Q: The target is U6 snRNA-associated Sm-like protein LSm1: MSFSNASLCDEVDKKLIVVLRDGKKFIGVMRTFDQFANIILQDTVERIYVGNCYSDKYLGVFFIRGDNVVILGEIVCLEYESIG

The starting nanobody, numbered sequentially, is: EVQLVESGGGLVQPGGSLRLSCAASGVTFSDYAMGWFRQAPGKGREFVATHISLDGPDRTNYADSVKGRFTISRDNAGNSVYLQMNSLRAEDTAVYYCLFIRISDSSGYSAYQYWGQGTQVTVSS

Predicted structure:
Amino acid sequence: MSFSNASLCDEVDKKLIVVLRDGKKFIGVMRTFDQFANIILQDTVERIYVGNCYSDKYLGVFFIRGDNVVILGEIVCLEYESIG
Amino acid sequence: EVQLVESGGGLVQPGGSLRLSCAASGVTFSDYAMGWFRQAPGKGREFVATHISLDGPDRTNYADSVKGRFTISRDNAGNSVYLQMNSLRAEDTAVYYCLFIRISDSSGYSAYQYWGQGTQVTVSS
């Protein structure tokens, strides 16, 4: 898949999960990106997993270098969906 | 300690122009993102523009709502970033905040973020 501007344009203003090469996971609303797939997220949390549980650490506005991104996916919030 | 001071806000008629300044102290221009967010009454902070300095050429990015009207720039002689706002509209009315993000060389993501106190921009006839 091309990590082109056209692909990232579809994800602007959407809540994303971003998985980095070091295994860290960030969830935030992508506000902008550049031609190198560097991204800026707003209302960002780091999701930290310990066993079968997780905690979120709020980070605010957060920058990520594009060359660290392994997975980028949209999260759709459903009002009644159980977390488990 | 990083300190950011915004200036240049004010009252302007639709179609007018303003230039915002953000003077940063305690910063090193090495692997950073600086930029502008704005907040209208009753709304969250909205992304406006960034100026990114990483390996390679400096880069700028803009929210779609301001593309072609706003220009972010940096003072090469000092630690200041500017936002030139042209063709202003009523919907541009907001408090404008300067943001500085230091990007960690080792992790490639944010290490610290700093906000200024904001400067009011009002676009009204």
């Amino acid at each position: 898949m091309s990590f082109s501007n056209a692909s990232l344009c579809d994800e602007v203003d959407k809540k994303l999960i971003v998985v980095l090469r070091d295994g860290k996971k960030f969830i935030g609303v992508m506000r902008t990106f550049d031609q190198f797939a560097n991204i800026i997220l707003q209302d960002t949390v780091e999701r930290i997993y310990v066993g079968n549980c997780y905690s979120d650490k709020y980070l605010g506005v957060f920058f990520i270098r594009g060359d660290n991104v392994v997975i980028l996916g949209e999260i759709v919030c459903l009002e009644y969906e159980s977390i488990g | 300690e990083v300190q950011l001071v915004e200036s240049g806000g004010g009252l302007v008629q639709p179609g007018g122009s303003l230039r915002l300044s953000c003077a940063a102290s305690g910063v090193t221009f090495s692997d950073y993102a600086m930029g502008w967010f704005r907040q209208a009454p009753g709304k969250g902070r909205e992304f406006v523009a960034t100026h990114i300095s990483l390996d390679g050429p400096d880069r700028t990015n803009y929210a779609d709502s301001v593309k072609g009207r706003f220009t972010i720039s940096r003072d090469n002689a000092g630690n200041s970033v500017y936002l030139q706002m042209n063709s202003l509209r009523a919907e541009d009315t907001a408090v404008y905040y300067c943001l500085f993000i230091r990007i960690s060389d080792s992790s490639g993501y944010s290490a610290y973020q700093y906000w200024g106190q904001g400067t009011q921009v009002t676009v009204s006839s």

A: The structures and binding effects described here may be plausible, but all are computed rather than measured.

Q: What does S107V, in the binder's CDR3, do?

A: Predicted affinity stays about level. With serine or valine, the nanobody has no reliable placement on the target, so there are no contacts to compare. The starting sequence remains the working design.

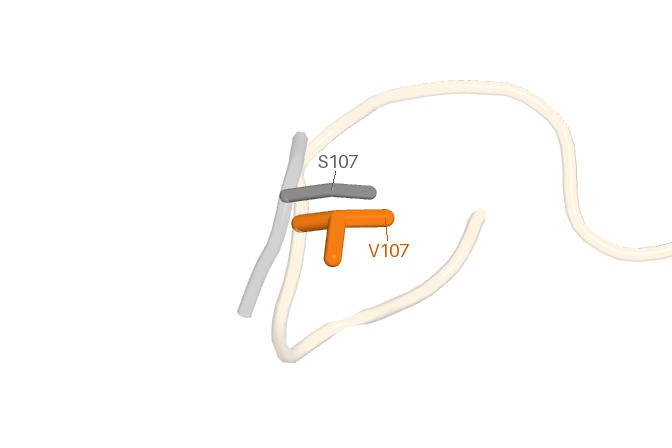
Binder change S107V, with the old side chain gray and the new one orange; target residues, blue in close-ups, are too distant to appear here. Dashes in these pictures mark polar contacts in a single prediction; a bond that most other predictions lack is treated as absent in the text.

Q: What about S110F with Q113M, both in CDR3?

A: The modelled interaction gets weaker, and the pair is dropped. Two polar side chains become hydrophobic, but neither version docks convincingly, so no contact explains the decline.

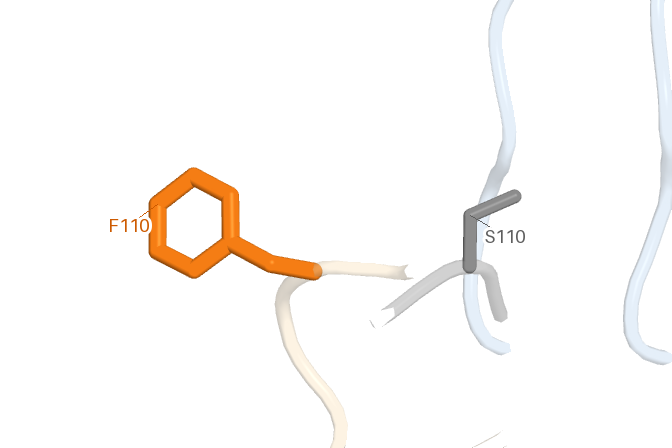
S110F, with the old binder laid onto the new pose and no target residue in range.

Q: And I101L, also in CDR3?

A: Predicted affinity increases, and this candidate becomes the working design. The nanobody now takes a defined position, with its L101 against target V61. Leucine is the same size as isoleucine but branches farther from the backbone, which may fit this hydrophobic strand better.

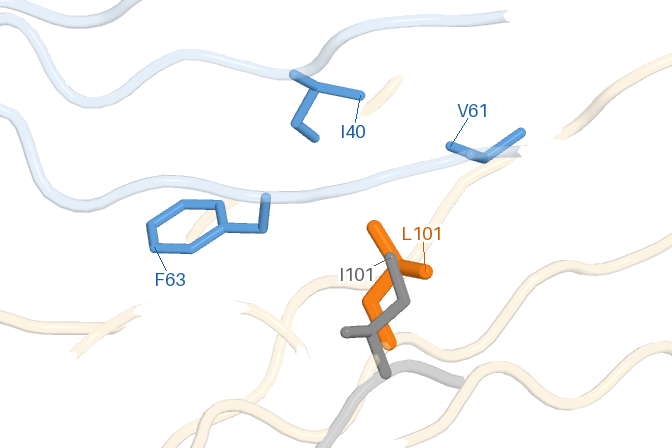
I101L beside target I40, V61 and F63.

Q: How does S107V fare with L101 in place?

A: The modelled interaction is essentially unchanged, so serine stays. Either residue hydrogen bonds to target N68 through its backbone, which plausibly explains why the swap matters little.

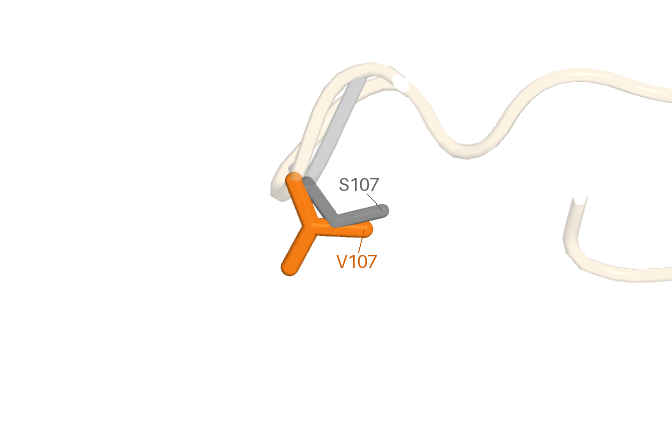
S107V, with no target residue near enough to draw.

Q: What happens with T50N in CDR2, plus L101M and S107K?

A: Predicted affinity decreases sharply, and none is kept. In the working design, T50 rests on target I40, L101 touches target V61, and the S107 backbone bonds to target N68. The candidate has no dependable placement. Polar asparagine or flexible methionine may spoil the packing, but the three effects cannot be separated.

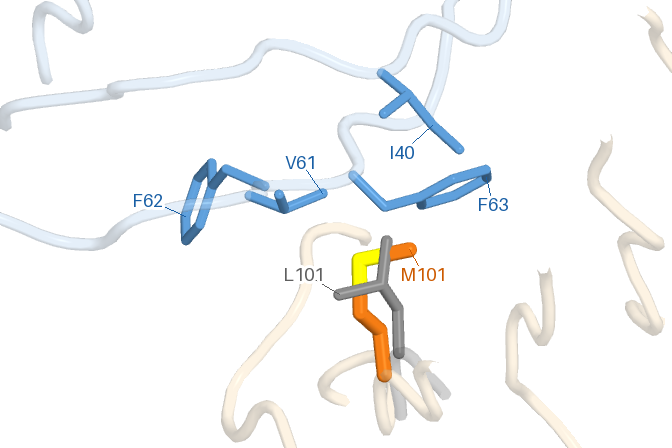
L101M with target I40, V61, F62 and F63.

Q: And S107P alone?

A: It is predicted to destabilize the complex greatly and is set aside. The defined docking disappears, along with the backbone bond to target N68. Since valine is tolerated here, the likely trouble is proline's restricted backbone geometry or its lack of an amide hydrogen.

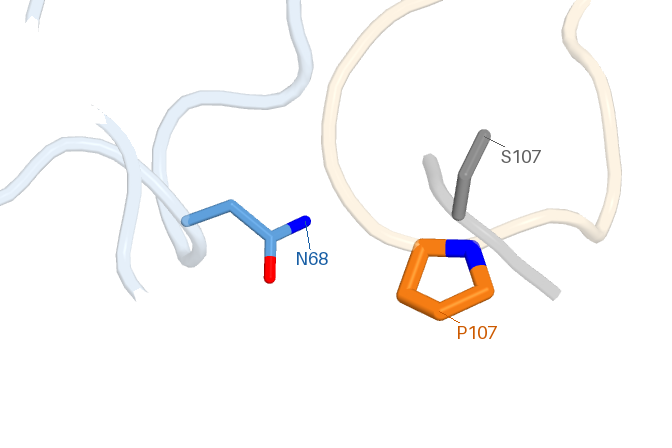
S107P next to target N68.

Q: What does Y109F do in CDR3?

A: The modelled interface deteriorates severely, so tyrosine stays. Binder Y109 nestles among target L20, K24, F26, F62 and I64, whereas the phenylalanine candidate cannot be placed reliably. Only a hydroxyl is removed, suggesting that this largely hydrophobic site favors a polar tip, although the packing contacts alone do not explain the loss.

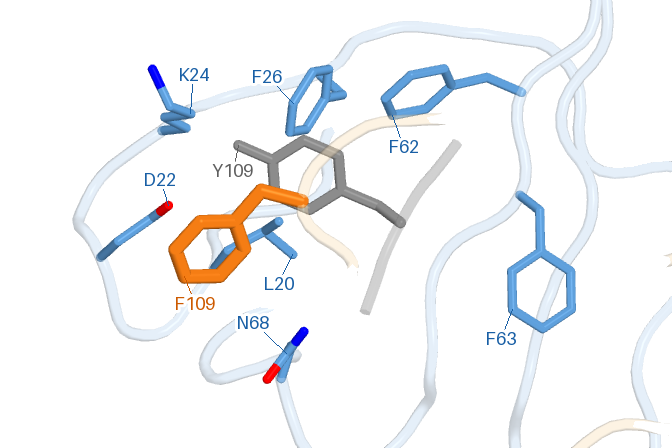
Y109F laid onto the earlier pose, among target residues including L20, D22, K24, F26 and F62.

Q: How about D55S in CDR2, with L101I and G108D in CDR3?

A: Predicted affinity decreases, and the working design stands. Beforehand, binder D55 grazes target R65, G108 pairs backbone to backbone with that arginine, and L101 meets target V61. Afterward the docking is uncertain. Undoing the helpful leucine probably contributes, and aspartate may resist a backbone shape that glycine allows.

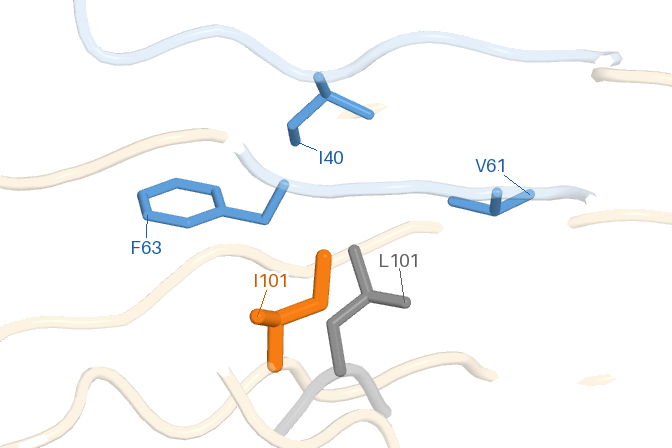
L101I near target I40, V61 and F63.

Q: What comes of G56R in CDR2?

A: The modelled interaction gets weaker, so glycine is retained. G56 has no lasting target contact, and arginine only brushes target Q35. Elsewhere, binder A33, I52 and R59 gain contacts with target I40, T32 and F33, respectively, while binder F47 leaves target T32. The interface seems to shift into a less favorable arrangement.

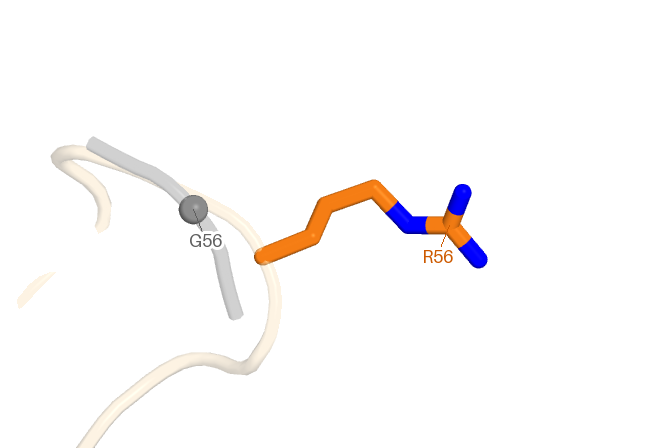
G56R, with the old binder laid onto the new pose and no target residue close enough to show.

Q: And Q113I?

A: Predicted affinity decreases steeply, and the change is discarded. The binder's Q113 side chain hydrogen bonds to the backbone of target L59 and V61. Isoleucine cannot make those bonds, which probably explains why this candidate finds no settled position.

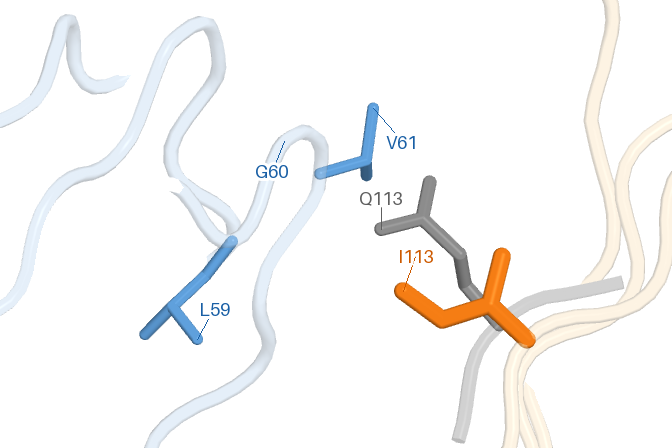
Q113I beside target L59, G60 and V61.

Q: What about T50N with R59F, both in CDR2?

A: The modelled interaction gets much weaker, and neither is adopted. Binder T50 lies against target I40, and binder R59 against target D34, but the candidate has no clear docking. Losing a positive charge beside aspartate could hurt, as could losing threonine's methyl group beside isoleucine.

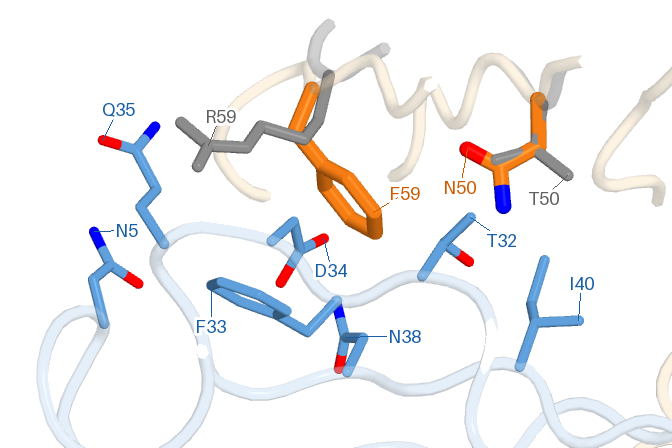
R59F and T50N laid onto the earlier pose, with target residues including T32, D34 and I40.

Q: How do R59N, S110W and Q113W fare together?

A: They are predicted to destabilize the complex badly and are left behind. Binder S110 sits against target F62 and bonds to the target F63 backbone through both its own backbone and its hydroxyl. No trustworthy placement remains to preserve these contacts or those of binder R59 and Q113. The tryptophans may be too bulky to lie so near the target's backbone.

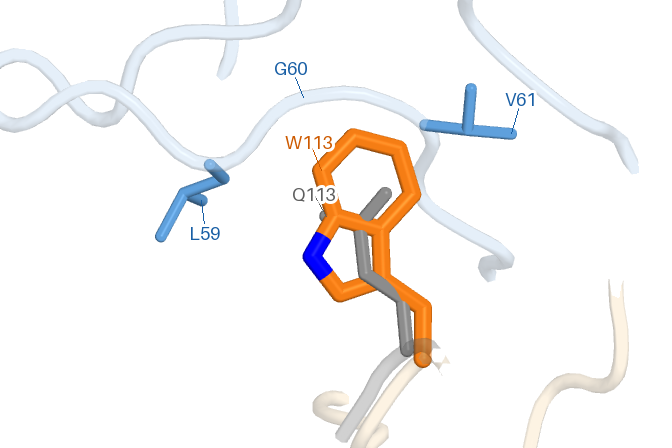
Q113W laid onto the earlier pose, with target L59, G60 and V61.

Q: And S110A by itself?

A: The modelled interface deteriorates, so serine remains. Alanine could in principle keep the backbone pairing with target F63, yet the docking becomes uncertain. That suggests the hydroxyl's hydrogen bond helps hold CDR3 against the strand.

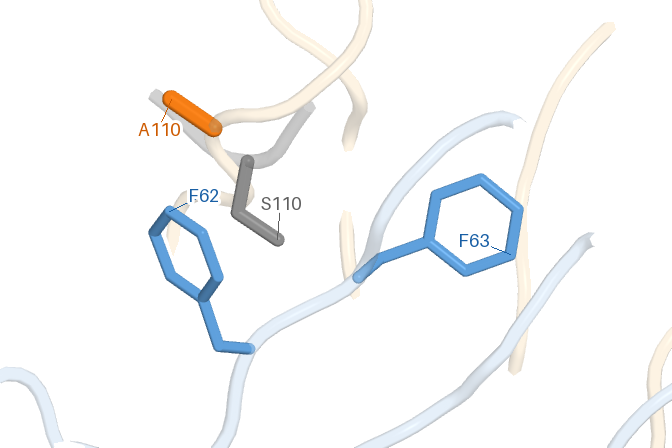
S110A with target F62 and F63.

Q: What does Y112E do in CDR3?

A: Predicted affinity increases, and E112 joins L101 in the working design. Neither tyrosine nor glutamate touches the target consistently, so the contacts do not explain the gain. An indirect effect on the loop is possible.

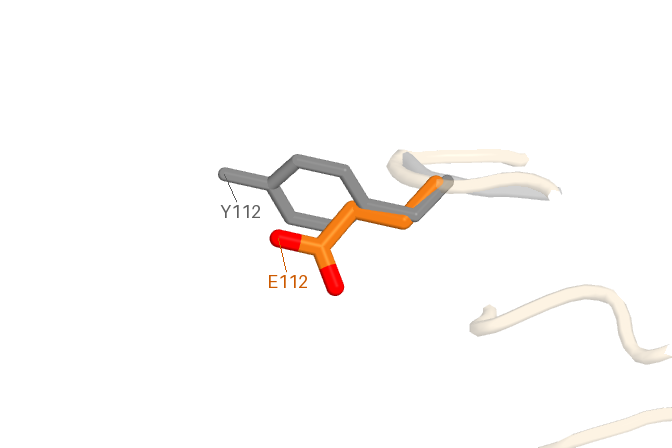
Y112E, with no target residue within drawing range.

Q: What about M34S in CDR1, with S107V and S110T?

A: The modelled interface improves, and all three are carried forward. Binder position 34 has no persistent target contact either way, and V107 keeps the backbone bond to target N68. T110 preserves serine's packing on target F62 and bonds to target F63. Threonine retains the hydroxyl and tends to favor strand geometry, which may help, but its contribution is not isolated.

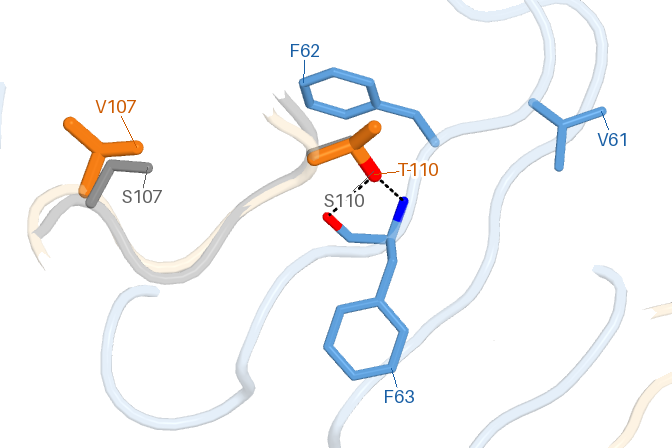
S110T and S107V with target V61, F62 and F63.

Q: And T50R with D55P?

A: Predicted affinity decreases greatly, and both are rejected. In the current working design, T50 touches target T32 and I40, while D55 forms a salt bridge with target R65. The candidate loses its defined placement. Arginine may crowd threonine's space, while proline removes the negative charge and constrains the loop.

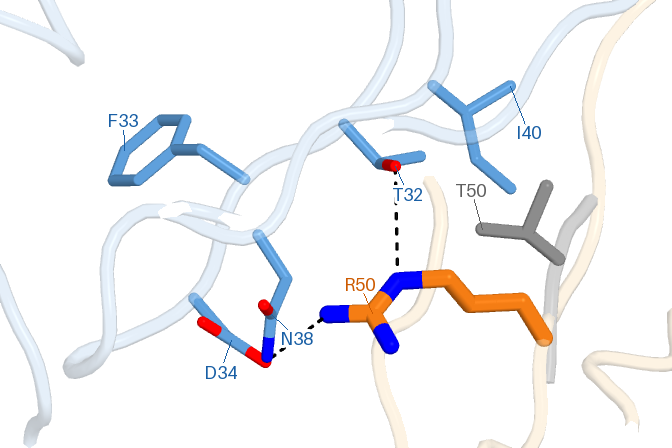
T50R among target T32, F33, D34, N38 and I40.

Q: What happens with I52F and S53Y in CDR2?

A: The modelled interaction gets stronger, and both enter the working design. Binder I52 touches target I40 and F63; phenylalanine keeps those contacts and also reaches target D34 and N38. Binder L101 gains contact with target F62 as well. Position 53 has no sustained contact before or after, so the broader reach of F52 is the likelier cause, though it is not tested alone.

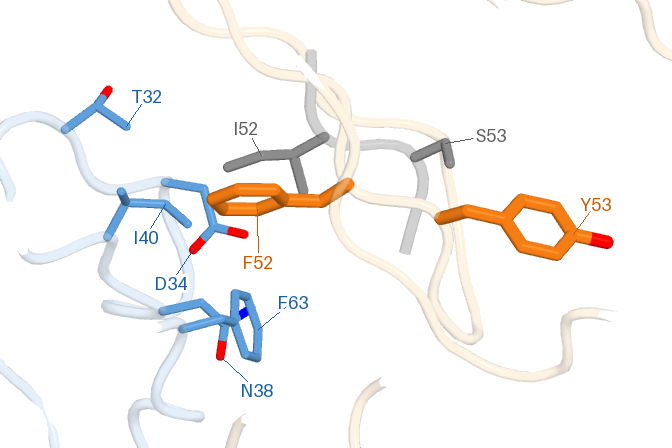
I52F and S53Y with target T32, D34, N38, I40 and F63.

Q: How about D105G with T110S, both in CDR3?

A: The modelled interface deteriorates sharply, so D105 and T110 stay. Neither residue at binder position 105 engages the target steadily, and S110 keeps threonine's contacts with target F62 and F63. Binder L101 does lose target F62, but that hardly explains so large a decline. Glycine and serine together may loosen the loop.

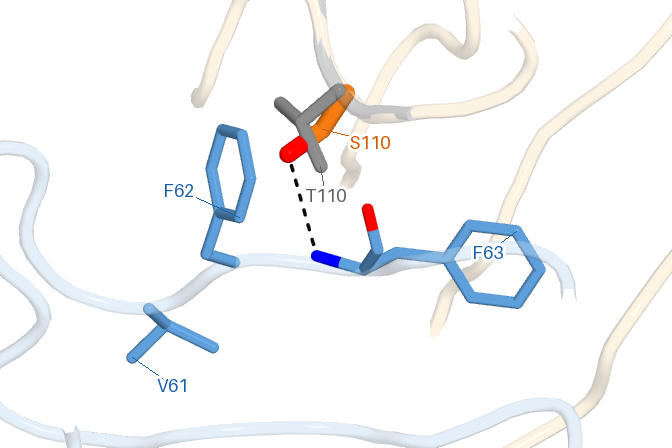
T110S beside target V61, F62 and F63.

Q: Which design comes out best overall?

A: The one carrying M34S, I52F, S53Y, I101L, S107V, S110T and Y112E. Its predicted affinity is far above that of the start, and its interface is modelled with confidence: EVQLVESGGGLVQPGGSLRLSCAASGVTFSDYASGWFRQAPGKGREFVATHFYLDGPDRTNYADSVKGRFTISRDNAGNSVYLQMNSLRAEDTAVYYCLFLRISDSVGYTAEQYWGQGTQVTVSS

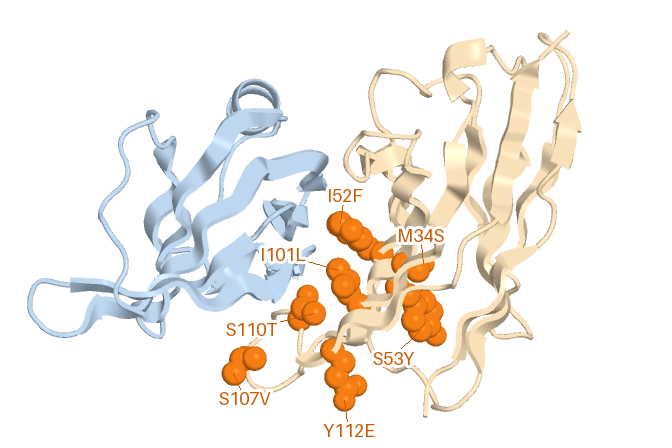
The final complex, with the target pale blue, the binder pale orange and side chains that differ from the start as orange spheres.

Q: What does this target want from a binder?

A: The predictions favor hydrophobic cover over target V61, F62 and F63. Binder L101 touches all three, and leucine does better there than isoleucine. Binder F37, L99 and W115 add cover on V61, as A33, L54 and I103 do on F63.

They also favor hydrogen bonds along that stretch of target backbone: binder G108 to R65, a small hydroxyl-bearing residue at binder 110 to F63, and binder Q113 to L59 and V61. Binder 109 is best kept as tyrosine, among target L20, K24, F26, F62 and I64.

In CDR2, the favored design has a compact threonine at 50, an aromatic ring at 52 over target I40 and F63, and an arginine at 59 forming a salt bridge with target D34, although the evidence for each comes from combined changes.

The predictions argue against proline at binder 107, arginine at 56, removing the hydroxyl at 109 or 110, and trading glutamine for a hydrophobic residue at 113. Bulky aromatics at 110, tried only alongside other changes, also look best avoided.